How can a helical protein grip a surface made largely of loops, where exposed backbone and acidic side chains lie beside hydrophobic ones? Polar groups that give up water need new hydrogen-bond partners, while nonpolar groups need a matching shape. The site here belongs to a cytochrome c domain-containing protein from Flavobacteriales, and its partner is a 72-residue minibinder.

Target sequence: MKTKMKTILSVCMLASLLYACTKSDKGPLDCSGIENGTAITDDCGDCHKWMIYNYVTHAVTEIDDTTNALLGATEMFTSPNNPMNPAWNASCTDCNEILNGIAALDTCGTCHSSYMYAPPGGVTPVATLADTAGLEGMFILAGSPLDIANNPSWNNCK

Starting binder: NEKNAERVFKKIEKYGSFDAFAKDMKKKFSLTEFEERILKRLKSAYRIYKKQGRKKLFLQVLAQNPLVDLFQ

The two are predicted to dock like this:
């Protein structure tokens, strides 16, 4: 009687483990690692969530998943890639607002472009490293010792 | 200099991503806001390098970067 009850309990516990091992329908992970999440990656590789915007209070709240969320009467979904979001592409946008740009901000708040230097007297600003293709001369990084030696405007707060 | 630029390049490649490298450099060296902007610009240059190659040009960016001697 005890042995049969122990055997039945062991089988029930094993059956429960087998039910717990049933196939789970895993949805795809978004860039935040959330199953069925709606986060999207910007052009710099940074992950951003969708937001709920209240157009009366101006409150903004991040949301993991837009597909099952309920909106309040004065709320709307807003994509992180909207033009008014300063966080979109912020990690690789330079002080000239160039994606993957290589301009430098000095201590005066002046933005200086990098350039190709081709003597005598040739200076061609470049927005990104890709823009150096087909240009003659030596690449000079804005704010480098080479630039500062030949750029009297660097940190000239007038 | 060119020697330190090559060392830093190899270090960046070891991390597997620029963001992992940048996170560790910020942690190790307590970078100022100005120095973080310099590091941000290095990310921008590295992203173009990964898309288009031209390693010699990226090494010139590293050689001219004021933080390269710190990161070596």
């Amino acid at each position: 009687m005890k042995t049969k009850m122990k055997t039945i309990l062991s089988v029930c516990m094993l059956a429960s483990l087998l039910y717990a091992c049933t196939k789970s329908d895993k949805g795809p992970l978004d860039c935040s690692g959330i199953e069925n999440g709606t986060a999207i990656t910007d052009d710099c590789g940074d992950c951003h969530k969708w937001m709920i915007y209240n157009y009366v209070t101006h409150a903004v709240t991040e949301i993991d998943d837009t597909t099952n969320a309920l909106l309040g009467a004065t709320e709307m979904f807003t994509s992180p890639n909207n033009p008014m979001n300063p966080a979109w592409n912020a990690s690789c946008t330079d002080c000239n607002e160039i994606l993957n740009g290589i301009a430098a901000l000095d201590t005066c708040g002046t933005c200086h472009s990098s350039y190709m230097y081709a003597p005598p007297g040739g200076v061609t600003p470049v927005a990104t490293l890709a823009d150096t293709a087909g240009l003659e001369g030596m690449f000079i990084l804005a704010g480098s010792p080479l630039d500062i030696a030949n750029n009297p405007s660097w940190n000239n707060c007038k | 200099n060119e020697k330190n630029a090559e060392r830093v390049f190899k270090k960046i490649e070891k991390y597997g991503s620029f963001d992992a490298f940048a996170k560790d450099m910020k942690k190790k060296f307590s970078l100022t806001e100005f120095e973080e902007r310099i590091l941000k610009r290095l990310k921008s240059a590295y992203r173009i390098y990964k898309k288009q190659g031209r390693k010699k040009l990226f090494l010139q960016v590293l050689a001219q970067n004021p933080l390269v001697d710190l990161f070596q």

All structures and changes in binding come from computation, not experiment. Each variant is built on the incumbent, the best design so far, and compared with it. Residues belong to the binder unless assigned to the target.

Problem: What does Lys43Glu, a charge reversal in helix 3, do?

Solution: It is predicted to be very harmful. Lys43 forms a salt bridge with target Asp46 and hydrogen bonds with the target's Ser91 and Cys44 backbone. The variant cannot be placed reliably, plausibly because glutamate loses these bonds and repels the aspartate.

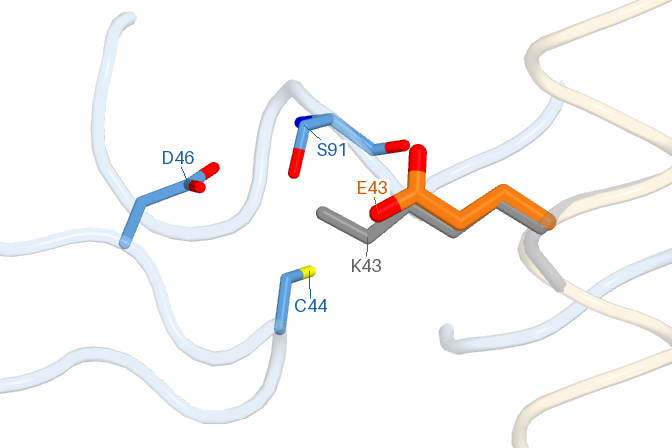
Lys43Glu overlaid on the incumbent's pose, with the old side chain gray, the new one orange and target Cys44, Asp46 and Ser91 blue. In every panel, a dashed line is a polar contact in that particular model; the text follows the consensus of the predictions, so the two can differ.

Problem: How does Asp24Glu + Phe71Leu, in helices 2 and 5, fare?

Solution: The modelled interaction gets stronger, and this variant becomes the incumbent. Neither position holds a steady target contact before or after, and Gln64 even loses touch with target Ser144. The contacts do not explain the gain.

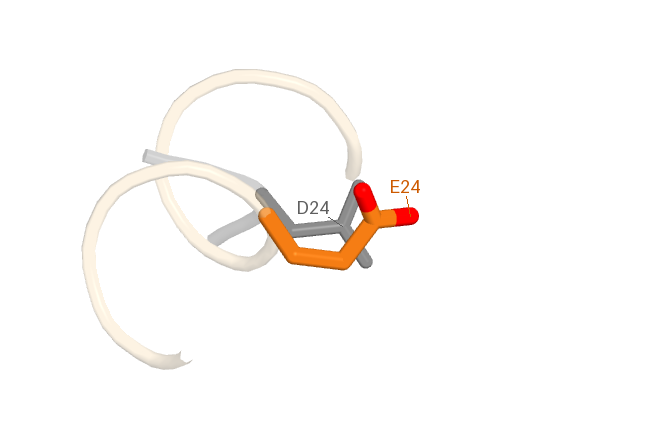
Asp24Glu, with no target residue near enough to draw.

Problem: What follows from Arg54Leu + Gln64Phe, in a loop and helix 4?

Solution: The pair is predicted to be strongly deleterious. Arg54 hydrogen-bonds to the target's Thr132 and Leu129 backbone, and Gln64 to the backbone of target Phe139 and Leu141. Neither hydrophobic side chain can make such bonds, which may be why no dependable binding mode emerges.

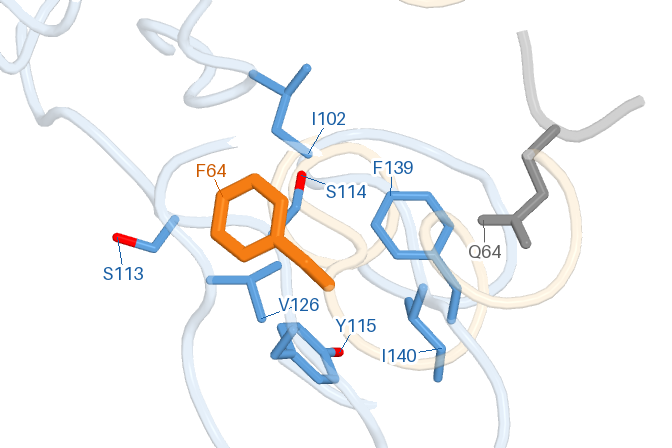
Gln64Phe overlaid on the incumbent's pose, near target residues including Tyr115, Phe139 and Ile140.

Problem: How does helix 3 respond to Arg41Lys + Ile48Leu?

Solution: The modelled interaction gets much weaker. Arg41 lies against target Ile102 and Leu141 and bonds to the backbone of target Ala142, while Ile48 fits against target Asn100, Leu129 and Ala130. The variant's placement is uncertain. Since charge and hydrophobicity are preserved, exact shape probably matters at one or both positions.

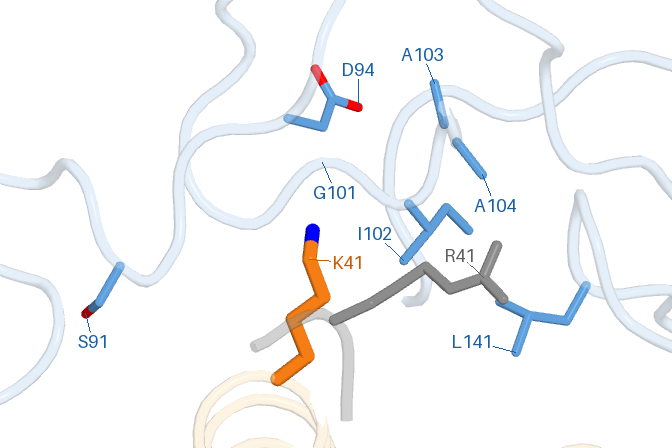
Arg41Lys among target residues including Ile102, Ala104 and Leu141.

Problem: What is the effect of Ile48Met + Leu57Ala, in helices 3 and 4?

Solution: The prediction is a very harmful one. Methionine keeps the partners of Ile48 and adds target Thr128. Alanine retains target Leu129 but cannot reach target Phe139 as Leu57 does, and Val61 loses target Leu129. New contacts by Arg54, Phe58 and Gln60 apparently fail to make up for the altered hydrophobic fit.

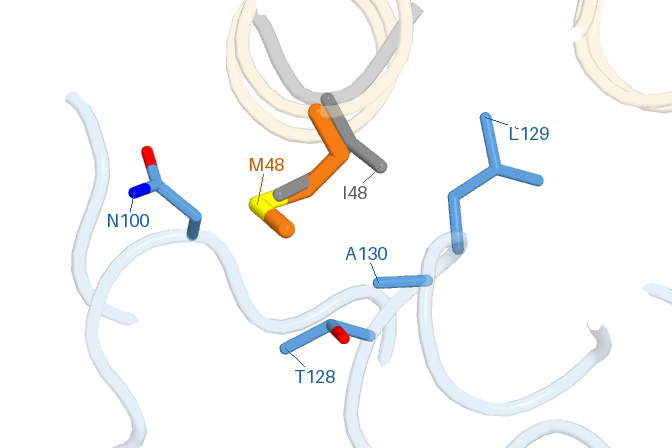
Ile48Met beside target Asn100, Thr128, Leu129 and Ala130.

Problem: What happens with Gln60Asn + Gln64Met, both in helix 4?

Solution: Predicted binding weakens sharply. Gln60 only grazes target Phe139, whereas Gln64 bonds to target backbone and rests on target Leu141 and Leu146. Losing the Gln64 amide is a plausible cause, but the variant has no trustworthy pose and neither mutation is isolated.

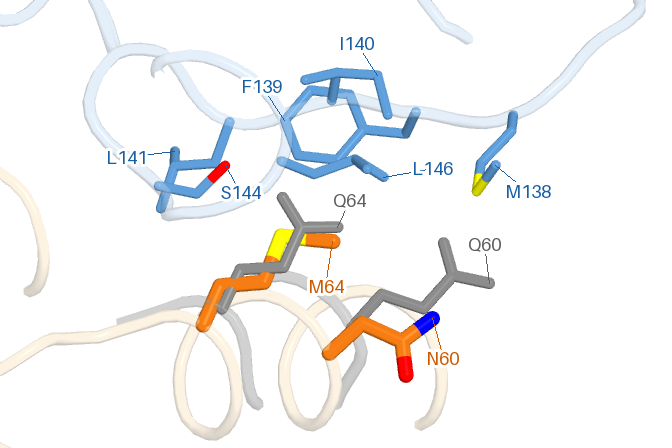
Gln60Asn + Gln64Met near target Phe139, Leu141, Ser144 and Leu146.

Problem: Where does Arg47Gln + Gln64Leu, in helices 3 and 4, lead?

Solution: It is predicted to be highly deleterious. Arg47 hydrogen-bonds to target Asn100 and the backbone of target Asp43 and Cys44, and leans on target Cys92. Glutamine is shorter and uncharged, and leucine lacks the Gln64 amide. Two polar anchors may thus fail together, and no reliable complex is found.

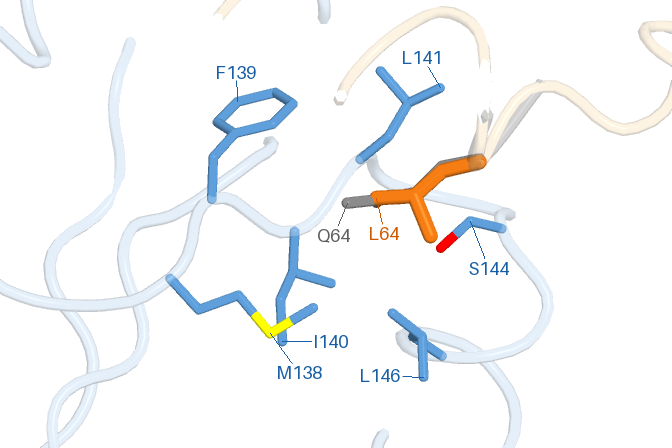
Gln64Leu overlaid on the incumbent's pose, near target Phe139, Leu141 and Leu146.

Problem: What comes of Phe29Lys + Ile38Ala, in a loop and helix 3?

Solution: The pair is predicted to be beneficial and is carried forward. Neither position steadily touches the target in either form. Elsewhere, Arg41 gains packing against target Ala104, and Gln64 recovers its hydrogen bond and packing with target Ser144. The effect may be indirect, through how the helices settle.

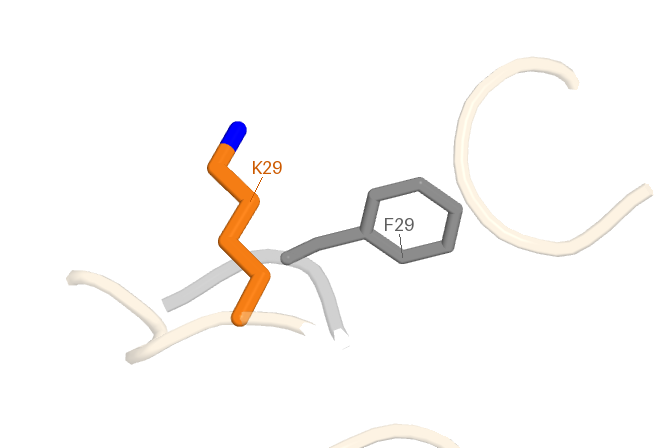
Phe29Lys, with no target residue within drawing range.

Problem: How does Lys40Gln + Ala45Ile, within helix 3, compare?

Solution: The modelled interaction gets far weaker. Lys40 bonds to the backbone of target Ala90 and Thr93, while glutamine merely brushes target Ser91. Isoleucine meets target Leu141 in place of alanine's partner, target Leu129, and Lys43 loses its bond to target Cys44. Lost bonds, added bulk or both could be responsible.

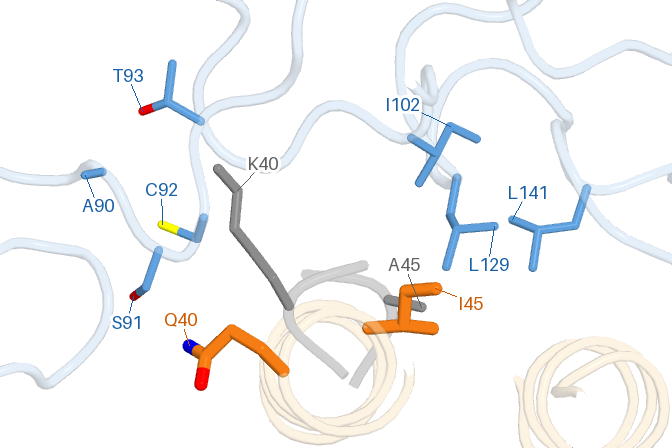
Lys40Gln + Ala45Ile with target Ala90, Ser91, Thr93, Leu129 and Leu141.

Problem: What does Asp19Tyr + Leu57Glu, in helices 2 and 4, bring?

Solution: This variant is predicted to be harmful. Tyrosine removes a negative charge near target Asp46, but glutamate gives up the contact of Leu57 with target Phe139. Ala45 and Val61 also lose target Leu129, although Arg54 gains contacts. Putting a charge on this hydrophobic patch probably outweighs any relief from repulsion.

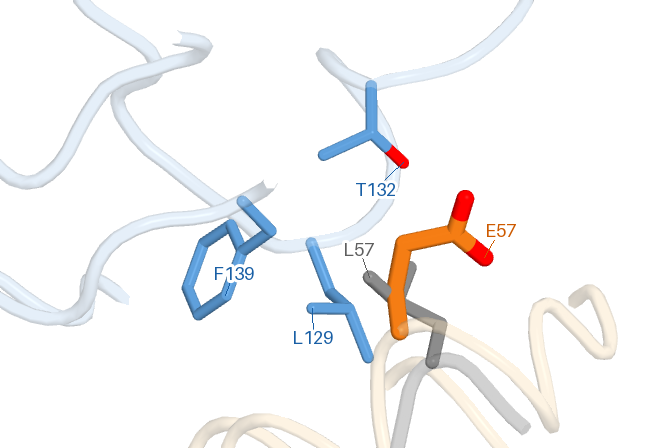
Leu57Glu beside target Leu129, Thr132 and Phe139.

Problem: How does Asp19His + Arg47Ser, in helices 2 and 3, turn out?

Solution: The modelled interaction weakens. The like charge near target Asp46 again disappears, but serine replaces the Arg47 network with a faint touch on target Asn100. Ser44 also loses its bond to the backbone of target Gly101. Serine seems too short for this role.

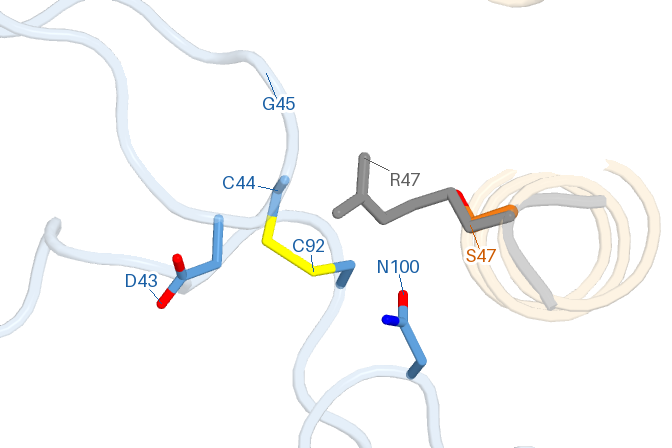
Arg47Ser facing target Asp43, Cys44, Cys92 and Asn100.

Problem: What results from the aromatic pair Arg47Trp + Gln52Tyr in helix 3?

Solution: It is predicted to be severely deleterious. The mutations replace the hydrogen-bonding Arg47 and a glutamine that rests on target Ala130. Large rings may fit poorly, but without a credible pose the new contacts are unknown.

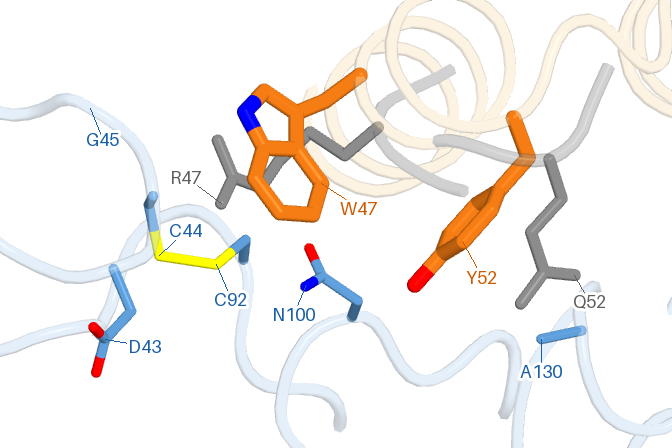
Arg47Trp + Gln52Tyr with target Asp43, Cys44, Asn100 and Ala130.

Problem: What does Asn65Ser do in the loop after helix 4?

Solution: It is predicted to be helpful and joins the incumbent. Asparagine and the smaller serine both just skim target Leu141, so the contacts leave this improvement unexplained.

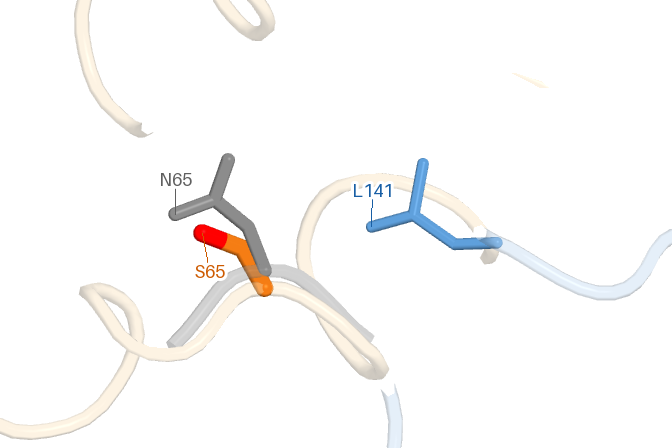
Asn65Ser next to target Leu141.

Problem: How does Arg47Trp behave alone?

Solution: The modelled interaction becomes much weaker. Tryptophan only brushes target Asp43 and Asn100, and Ser44 loses its bond to target Gly101. This mutation needs no help from Gln52Tyr to do damage, probably because a rigid indole cannot reproduce arginine's fan of hydrogen-bond donors.

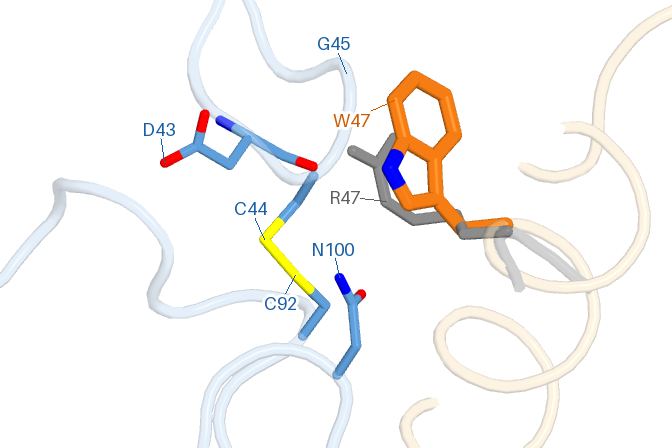
Arg47Trp beside target Asp43, Cys44, Cys92 and Asn100.

Problem: What is expected of Lys40Ala + Arg47Lys in helix 3?

Solution: The combination is predicted to be deleterious. Alanine loses the bond to the backbone of target Thr93, and Lys47 keeps only the bond to the backbone of target Asp43. Positive charge alone seems unable to sustain arginine's contacts, though either mutation may contribute to the outcome.

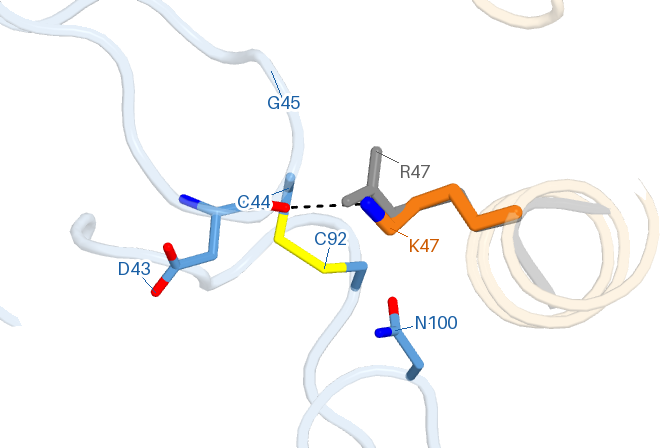
Arg47Lys near target Asp43, Cys44, Cys92 and Asn100.

Problem: How does Arg47Gly + Gln64Met, in helices 3 and 4, perform?

Solution: The modelled interaction gets weaker. Glycine keeps none of arginine's contacts. Methionine lies against target Phe139, Ile140, Leu141 and Ser144 but makes none of glutamine's hydrogen bonds. The contacts do not explain why the setback is smaller than with Gln60Asn + Gln64Met, which starts from an earlier incumbent.

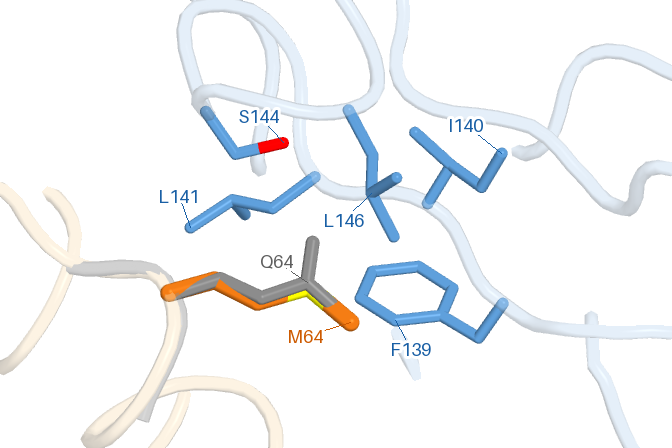
Gln64Met among target Phe139, Ile140, Leu141, Ser144 and Leu146.

Problem: What happens when helix 3 carries Lys43Leu?

Solution: The mutation is predicted to be harmful. Leucine makes no lasting target contact, forfeiting the salt bridge to target Asp46 and the bonds to target Cys44 and Ser91. Ser44 and Arg47 also lose bonds to target backbone. Together with Lys43Glu, this suggests that removing lysine is costly and reversing its charge more so.

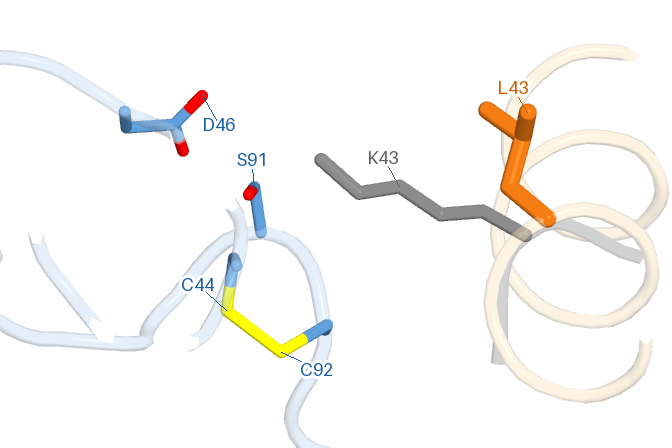
Lys43Leu with target Cys44, Asp46, Ser91 and Cys92.

Problem: What does Arg54Ala do in the loop between helices 3 and 4?

Solution: The modelled interaction weakens greatly. The hydrogen bond to target Thr132 disappears, Leu57 loses target Leu129 and Phe139, and Arg41 loses packing against target Ile102, though Ile48 gains target Thr128. Arg54 may therefore help seat the neighbouring hydrophobic face.

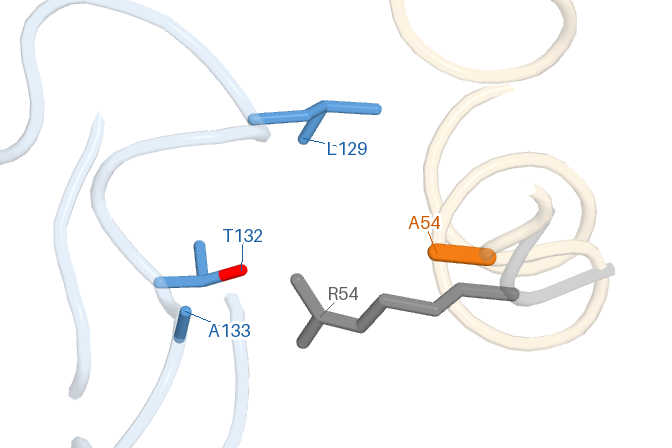
Arg54Ala near target Leu129, Thr132 and Ala133.

The best design overall carries Asp24Glu + Phe29Lys + Ile38Ala + Asn65Ser + Phe71Leu. Its interface is modelled with confidence, and its predicted binding is much stronger than that of the starting design.

Final binder: NEKNAERVFKKIEKYGSFDAFAKEMKKKKSLTEFEERALKRLKSAYRIYKKQGRKKLFLQVLAQSPLVDLLQ

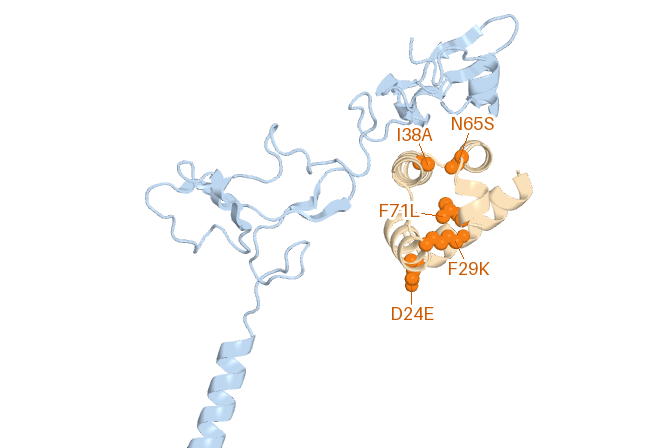
The final complex, with the target pale blue, the binder pale orange and side chains that differ from the start as orange spheres.

For this target, the predictions favor long, positive hydrogen-bond donors along helix 3. Lys40, Arg41, Lys43 and Arg47 all reach target backbone, and Lys43 also pairs with target Asp46. Beside them, a small Ala45 and the branched Ile48, Leu57 and Val61 cover the hydrophobic patch of target Leu129, Phe139 and Leu141. Arg54 bonds to target Thr132 at one edge, and the Gln64 amide bonds to the target's backbone and Ser144 at another. Single mutations support Lys43, Arg47 and Arg54 directly, while the case for the others rests on paired mutations or contacts alone.

The predictions argue against shortening these donors, exchanging them for hydrophobic groups, or placing acids beside target Asp46 or on the hydrophobic patch. Even conservative swaps on this face can be costly. The predicted gains all come from positions with little or no target contact, which favors keeping the binding face intact and varying the residues around it.